# Mutating a minibinder against the RNA-binding protein HI_1333

The target is HI_1333 from Haemophilus influenzae: MTTLSTKQKQFLKGLAHHLNPVVMLGGNGLTEGVLAEIENALNHHELIKVKVAGADRETKQLIINAIVRETKAAQVQTIGHILVLYRPSEEAKIQLPRK

The starting design is a 74-residue minibinder: QQQQQQQSERIKKLAKIIEAVIAQAIANGNESALGKFFAYQAKGFSKEERKEFKKMFKKIFKEEKKKFKKKKQQ

Structure prediction before any mutation:
Amino acid sequence: MTTLSTKQKQFLKGLAHHLNPVVMLGGNGLTEGVLAEIENALNHHELIKVKVAGADRETKQLIINAIVRETKAAQVQTIGHILVLYRPSEEAKIQLPRK
Amino acid sequence: QQQQQQQSERIKKLAKIIEAVIAQAIANGNESALGKFFAYQAKGFSKEERKEFKKMFKKIFKEEKKKFKKKKQQ
Repeated sequence: MTTLSTKQKQFLKGLAHHLNPVVMLGGNGLTEGVLAEIENALNHHELIKVKVAGADRETKQLIINAIVRETKAAQVQTIGHILVLYRPSEEAKIQLPRK
Repeated sequence: QQQQQQQSERIKKLAKIIEAVIAQAIANGNESALGKFFAYQAKGFSKEERKEFKKMFKKIFKEEKKKFKKKKQQ
């Protein structure tokens, strides 16, 4: 499980600001295919945006919680329909500031 | 027949996802949100797919509820 300090979250928020979502939950909702896309994106980019559109607040939270649990990624931020996730890869491409 | 088999396979592929969502909702006390999640996830399903999905959803919910109750009694 990836745990981030407040300073590290702010750093990642800054890096994520200009990113576009690389995974979108479409008409099929949350699927094993969507999770596989998220896993692959985390492995390649470490920091990604996922769009969770068309869900009310409670449903969105259930979806986010499932994604975080299954991927072991850190939830950096949620803005509207956009979930920002971070998970270090074996190569540790992003260098986090020290706590 | 082919269409029905493909629809059944589609619903089966959702089982692990649904289990994860339900288990977490029960553990966190958020069971009341599961109805809205069902509607969200079933959006775009045919009548037949929705029936099959509902059956699976109810079965998993019962199973996860039993698991949660057993854990609390230990």

The target's site combines a helical face, including Leu62, Asn65, Ala66, Arg69 and Glu70, with loops around Asn28 and Gly54. The binder meets it with helices 1 and 2. Every statement about binding comes from a prediction, and structures and outcomes alike are computed rather than measured. Each step mutates the incumbent, the best design so far.

## Q41F

Binder Gln41, in helix 2, hydrogen-bonds to the backbone of target Asn28 and Leu30 and rests against Gly29 and Leu30. What would you expect Q41F to do to binding?

Weaken it greatly, the prediction says, so the starting design stays. No reliable bound arrangement emerges. Phenylalanine cannot supply the amide's hydrogen bonds, which probably help anchor the binder on this loop.

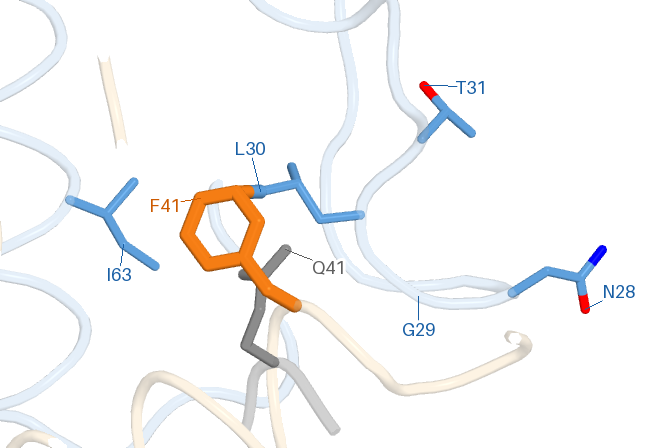
Q41F near target Asn28, Gly29 and Leu30, with the old side chain gray, the new one orange and target residues blue. In every panel, a dashed line is a polar contact in that particular model; only those that persist from model to model count as bonds in the text.

## R10Q+L34Y

Binder Arg10 in helix 1 hydrogen-bonds to target Asn28, while Leu34 in helix 2 grazes target Leu62. How does R10Q+L34Y affect the bound state?

The modelled complex is greatly destabilised, and the pair is discarded. Gln10 only brushes target Glu32, and Tyr34 finds no lasting partner. Despite some gains along helix 1, binder Phe37 and Gln41 lose hydrogen bonds to target Thr59 and Asn28 respectively. Either mutation could be responsible.

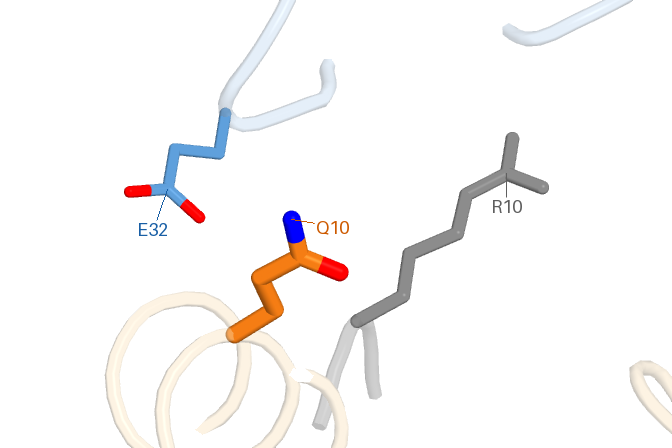
R10Q near target Glu32, with the old binder laid onto the new pose.

## Q24A+N30Q

Binder Gln24 in helix 1 lies against target Asn65 and Arg69, and Asn30 in helix 2 just reaches target Leu62. Would skipping Q24A+N30Q mean missing a better binder?

Yes, it is predicted to bind better and becomes the incumbent. Ala24 retains contact with Asn65, while Gln30 lies on Leu62 and hydrogen-bonds to Asn65. Binder Ala20 and Val21 now meet target Glu70 and Ala66. Glutamine's extra reach may help, as may the room alanine leaves for helix 1, but their contributions are not separated.

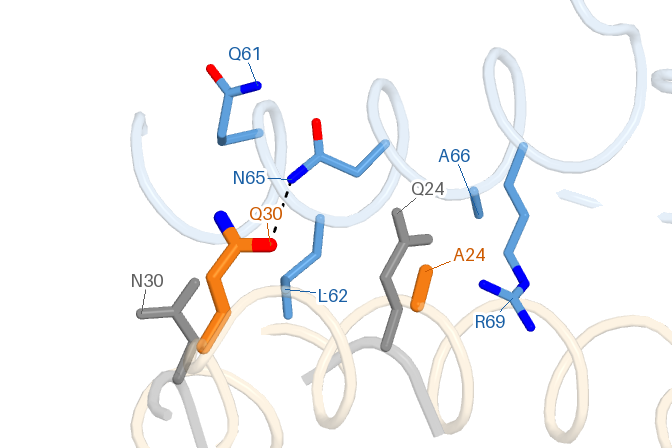
Q24A+N30Q beside target Leu62, Asn65 and Arg69.

## A24S+K43P

Binder Ala24 contacts target Asn65, and Lys43, in a binder loop, skims target Gly27. Is A24S+K43P better, worse or a tie?

Worse, as computed, so neither is kept here. Ser24 shifts to target Ala66, Pro43 still skims Gly27, and binder Gln41 loses its bond to target Asn28. Proline may constrain the loop just beyond Gln41, though it is not tested alone.

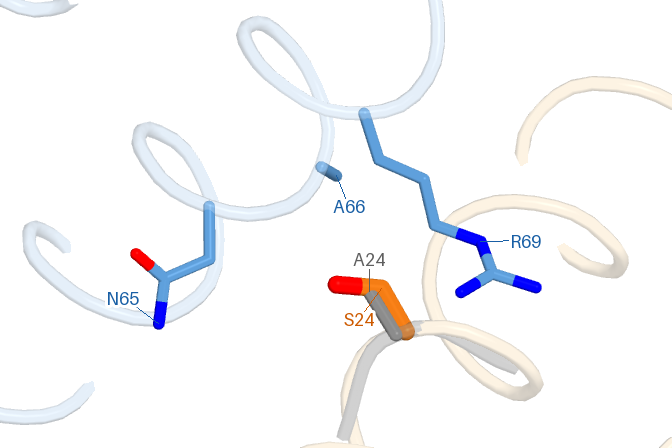
A24S beside target Asn65, Ala66 and Arg69.

## A20H

Binder Ala20, in helix 1, sits against target Glu70. Is A20H a help, a hindrance or neither?

Neither, by prediction, and alanine stays. His20 keeps the contact and adds a hydrogen bond to Glu70, which may only repay the cost of taking both polar groups away from water.

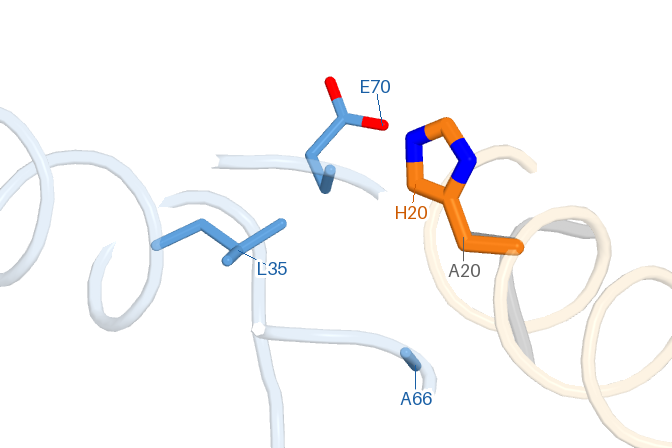
A20H near target Leu35, Ala66 and Glu70.

## A20L+A24S

Binder Ala20 and Ala24 touch target Glu70 and Asn65 respectively. Does A20L+A24S make a weaker or stronger partner?

Stronger, in the model, and both mutations carry forward. Leu20 leans on Glu70 and Ser24 on target Ala66, which binder Val21 no longer contacts. Leucine plausibly covers more of the target helix. Ser24 has now appeared in both a losing and a winning pair, so its own effect is unclear.

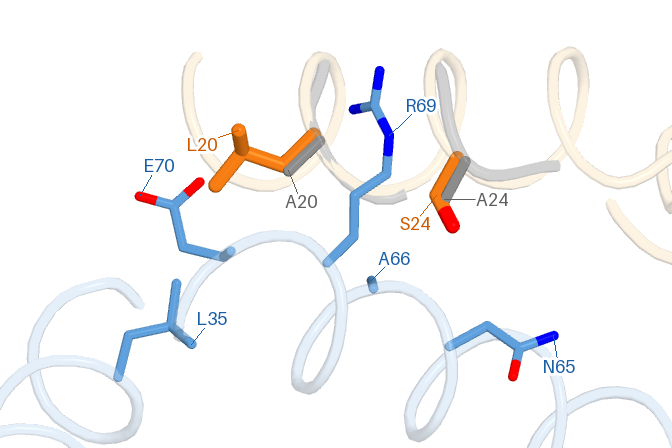
A20L+A24S facing target Asn65, Ala66, Arg69 and Glu70.

## L34R

Binder Leu34 has only a glancing contact with target Leu62. What, if anything, should L34R do to binding strength?

Probably nothing: predicted binding is about level, and leucine stays. Arg34 is just as peripheral, which likely explains why a charge is tolerated. Contacts gained elsewhere bring no clear benefit.

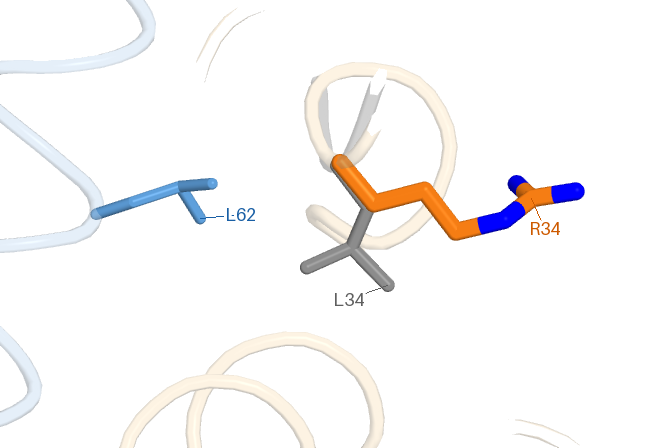
L34R beside target Leu62.

## S24G+Y40W

Binder Ser24 meets target Ala66, while Tyr40 in helix 2 nestles among target Gly29, Gly54, Ala55, Thr59 and Ile63. What is the impact of S24G+Y40W on the bound state?

Its computed stability is essentially unaltered, so the incumbent holds. Trp40 adds target Leu25 and Leu30 and a hydrogen bond to the Ala53 backbone, but leaves Gly54. Gly24 hardly reaches the target, and binder Gln41 loses its Asn28 bond. Gains and losses may cancel.

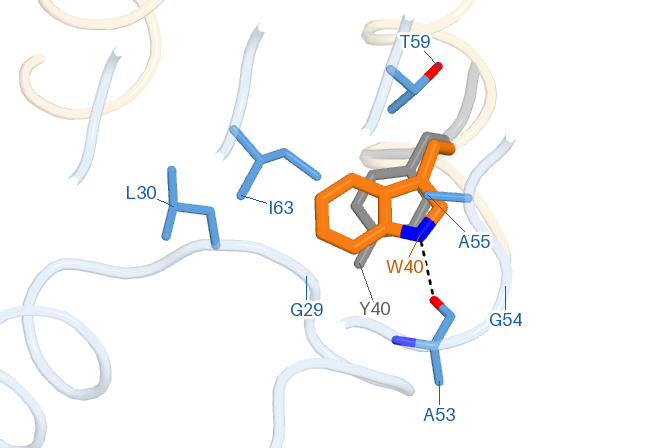
Y40W among target Gly29, Leu30, Ala53, Ala55, Thr59 and Ile63.

## A33L+F37Y

In binder helix 2, Ala33 touches target Glu58 and Leu62, and Phe37 covers target Thr59, Leu62 and Ile63. Would dropping A33L+F37Y forfeit a better binder?

No, drop it; predicted binding declines. Leu33 keeps alanine's partners, but Tyr37 retains only Leu62, and binder Gln41 loses its Asn28 bond. A hydroxyl may suit this largely nonpolar patch poorly, or the bulkier Leu33 may displace the helix.

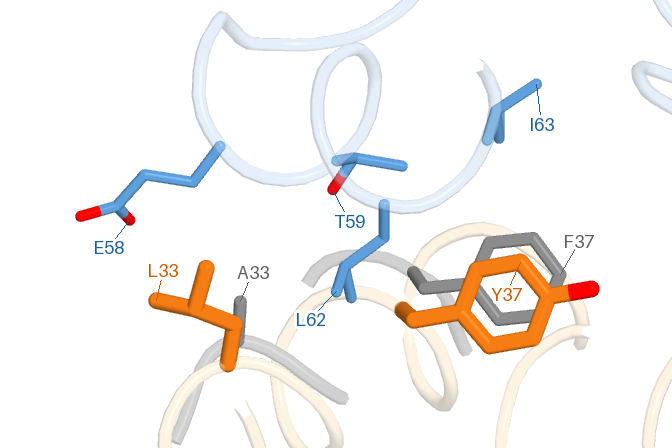
A33L+F37Y against target Glu58, Thr59, Leu62 and Ile63.

## L20E

Binder Leu20 rests on target Glu70. Which tag fits L20E: better, worse or tie?

Worse, in the prediction, so leucine remains. Glu20 puts a negative charge close to that of Glu70, and repulsion is the likely cause.

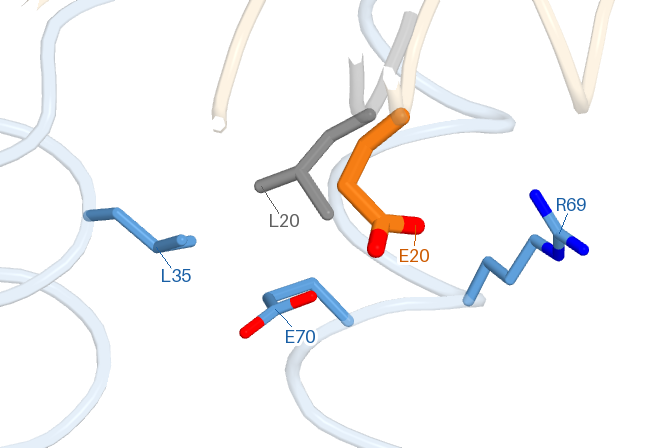
L20E near target Leu35, Arg69 and Glu70.

## L20N+F37L

Binder Leu20 contacts target Glu70, and Phe37 spans target Thr59, Leu62 and Ile63. What is your verdict on L20N+F37L: help, hindrance or neither?

A large predicted hindrance, and the pair is rejected. Asn20 hydrogen-bonds to target Arg69 and Glu70, but Leu37 misses Ile63. Binder Lys16 also loses target Glu32, and Gln41 its Asn28 bond. The new polar contacts apparently cannot replace the lost packing, though the blame cannot be divided.

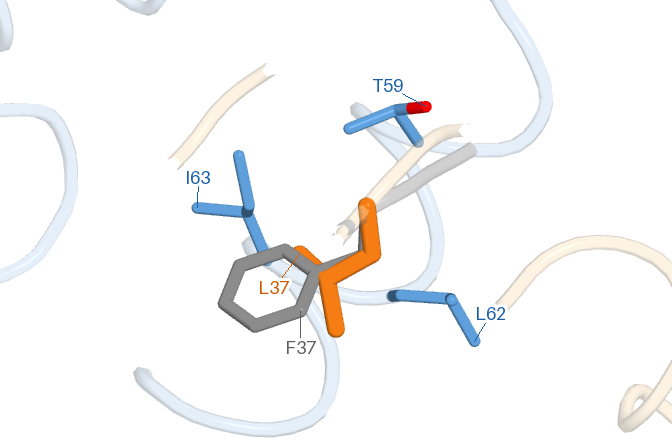
F37L against target Thr59, Leu62 and Ile63.

## K16R

Binder Lys16, in helix 1, lies along target Glu32. Is the K16R variant a weaker or stronger partner?

Stronger, as modelled, and it becomes the incumbent. Arg16 keeps that contact and forms salt bridges with both target Glu32 and Glu70, while binder Leu20 gains target Ala66 and Arg69. The charge is unchanged, so arginine's longer reach and broad guanidinium group probably let it span the two carboxylates.

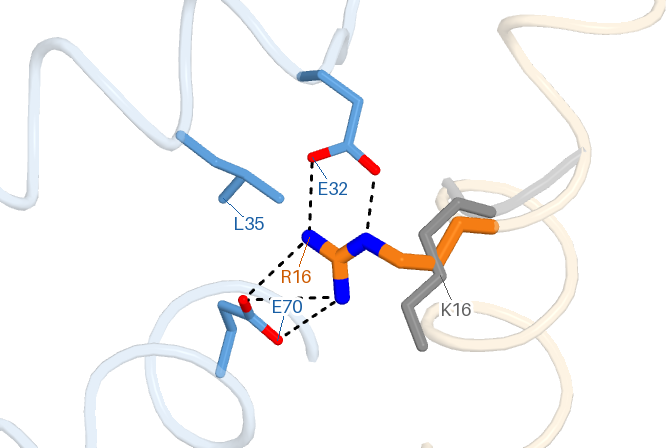
K16R near target Glu32, Leu35 and Glu70.

## I17P+S24A

Binder Ile17, in helix 1, fits against target Leu30, Thr31, Glu32 and Leu35. Ser24 now only skims target Asn65, Ala66 and Arg69. What would you expect from I17P+S24A?

Probably no change in predicted binding, so the incumbent stands. Pro17 keeps isoleucine's partners and Ala24 meets Asn65. Binder Val21 gains Ala66 while Leu20 loses Ala66 and Arg69, perhaps an even trade.

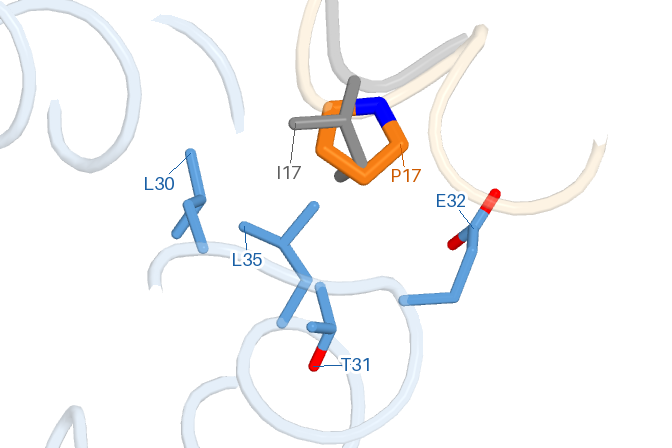
I17P against target Leu30, Thr31, Glu32 and Leu35.

## G44N+K70A

Neither binder Gly44, in a loop, nor Lys70, in helix 3, has a persistent target contact. How would you characterise the effect of G44N+K70A on the bound state?

Its modelled stability is about the same, and neither is adopted. Asn44 hydrogen-bonds to the backbone of target Gly27, while Ala70 remains without a partner. The new bond may be too peripheral to matter.

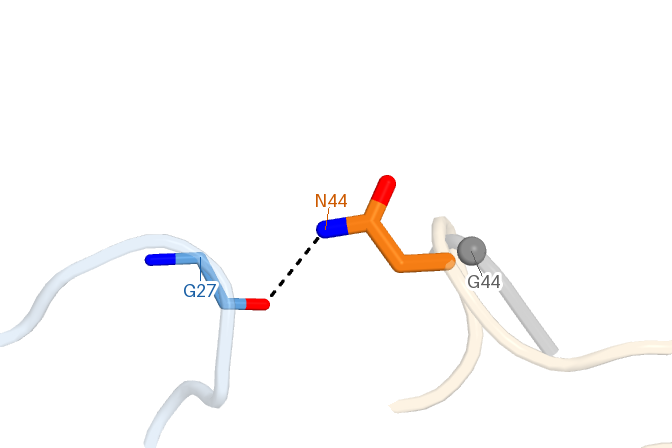
G44N beside target Gly27.

## I17P

Binder Ile17 still contacts target Leu30, Thr31, Glu32 and Leu35. Is I17P alone better, worse or a tie?

A computed tie, so isoleucine stays. Pro17 holds the same partners, and the trade between binder Leu20 and Val21 recurs without S24A. Proline usually strains a helix, and the contacts do not explain why no penalty appears.

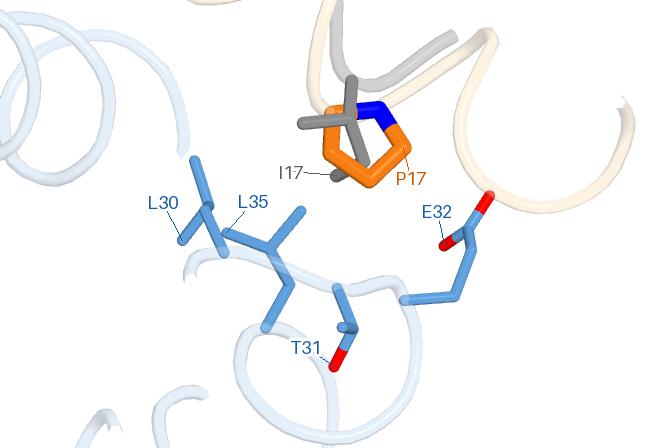
I17P alone, with target Leu30, Thr31, Glu32 and Leu35.

## G44N

Binder Gly44 has no regular partner on the target. Does G44N alone help, hinder or do neither?

Neither, really, according to the prediction, and glycine stays. The bond to the target's Gly27 backbone returns. Competition with water, or the loss of glycine's flexibility, may offset it.

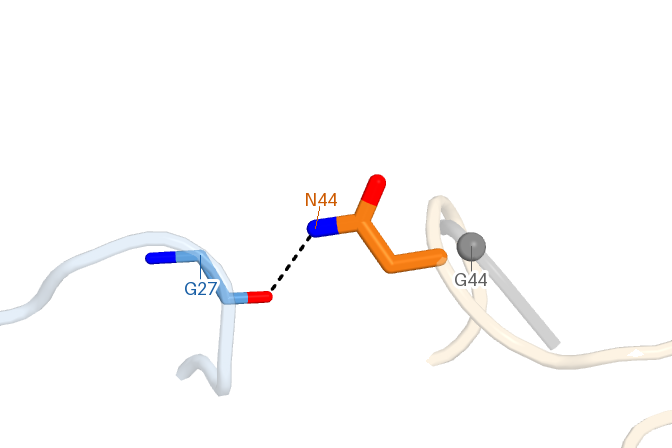
G44N alone, beside target Gly27.

## The resulting design

The best design overall is the incumbent produced by K16R: QQQQQQQSERIKKLARIIELVIASAIANGQESALGKFFAYQAKGFSKEERKEFKKMFKKIFKEEKKKFKKKKQQ

Relative to the start it carries K16R+A20L+Q24S+N30Q, and it is predicted to bind far better.

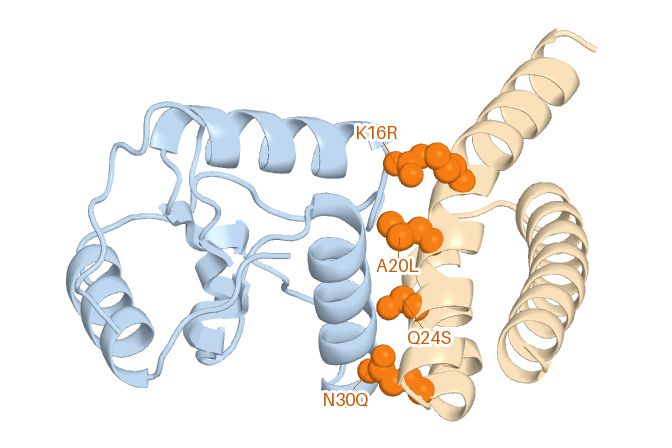
The final complex, with the target pale blue, the binder pale orange and side chains that differ from the start as orange spheres.

## What this target wants

On binder helix 1, the predictions favor arginine at 16 to bridge target Glu32 and Glu70, a nonpolar residue at 17 against target Leu30 and Leu35, and leucine at 20 over target Ala66, Arg69 and Glu70. A small residue at 24 and glutamine at 30, in helix 2, are favored together near target Asn65.

Further along helix 2, they favor keeping Ala33 against target Glu58 and Leu62, Lys36 paired with Glu58, Phe37 on target Thr59 and Ile63, and a large aromatic at 40. Binder Gln41 appears especially important for holding the backbone of the target's Asn28 loop.

They disfavor phenylalanine at binder position 41, a negative charge at 20, and the pairs that replace Phe37, as well as R10Q+L34Y and A24S+K43P. An extra hydrogen bond from His20 or Asn44 brings no predicted gain on its own.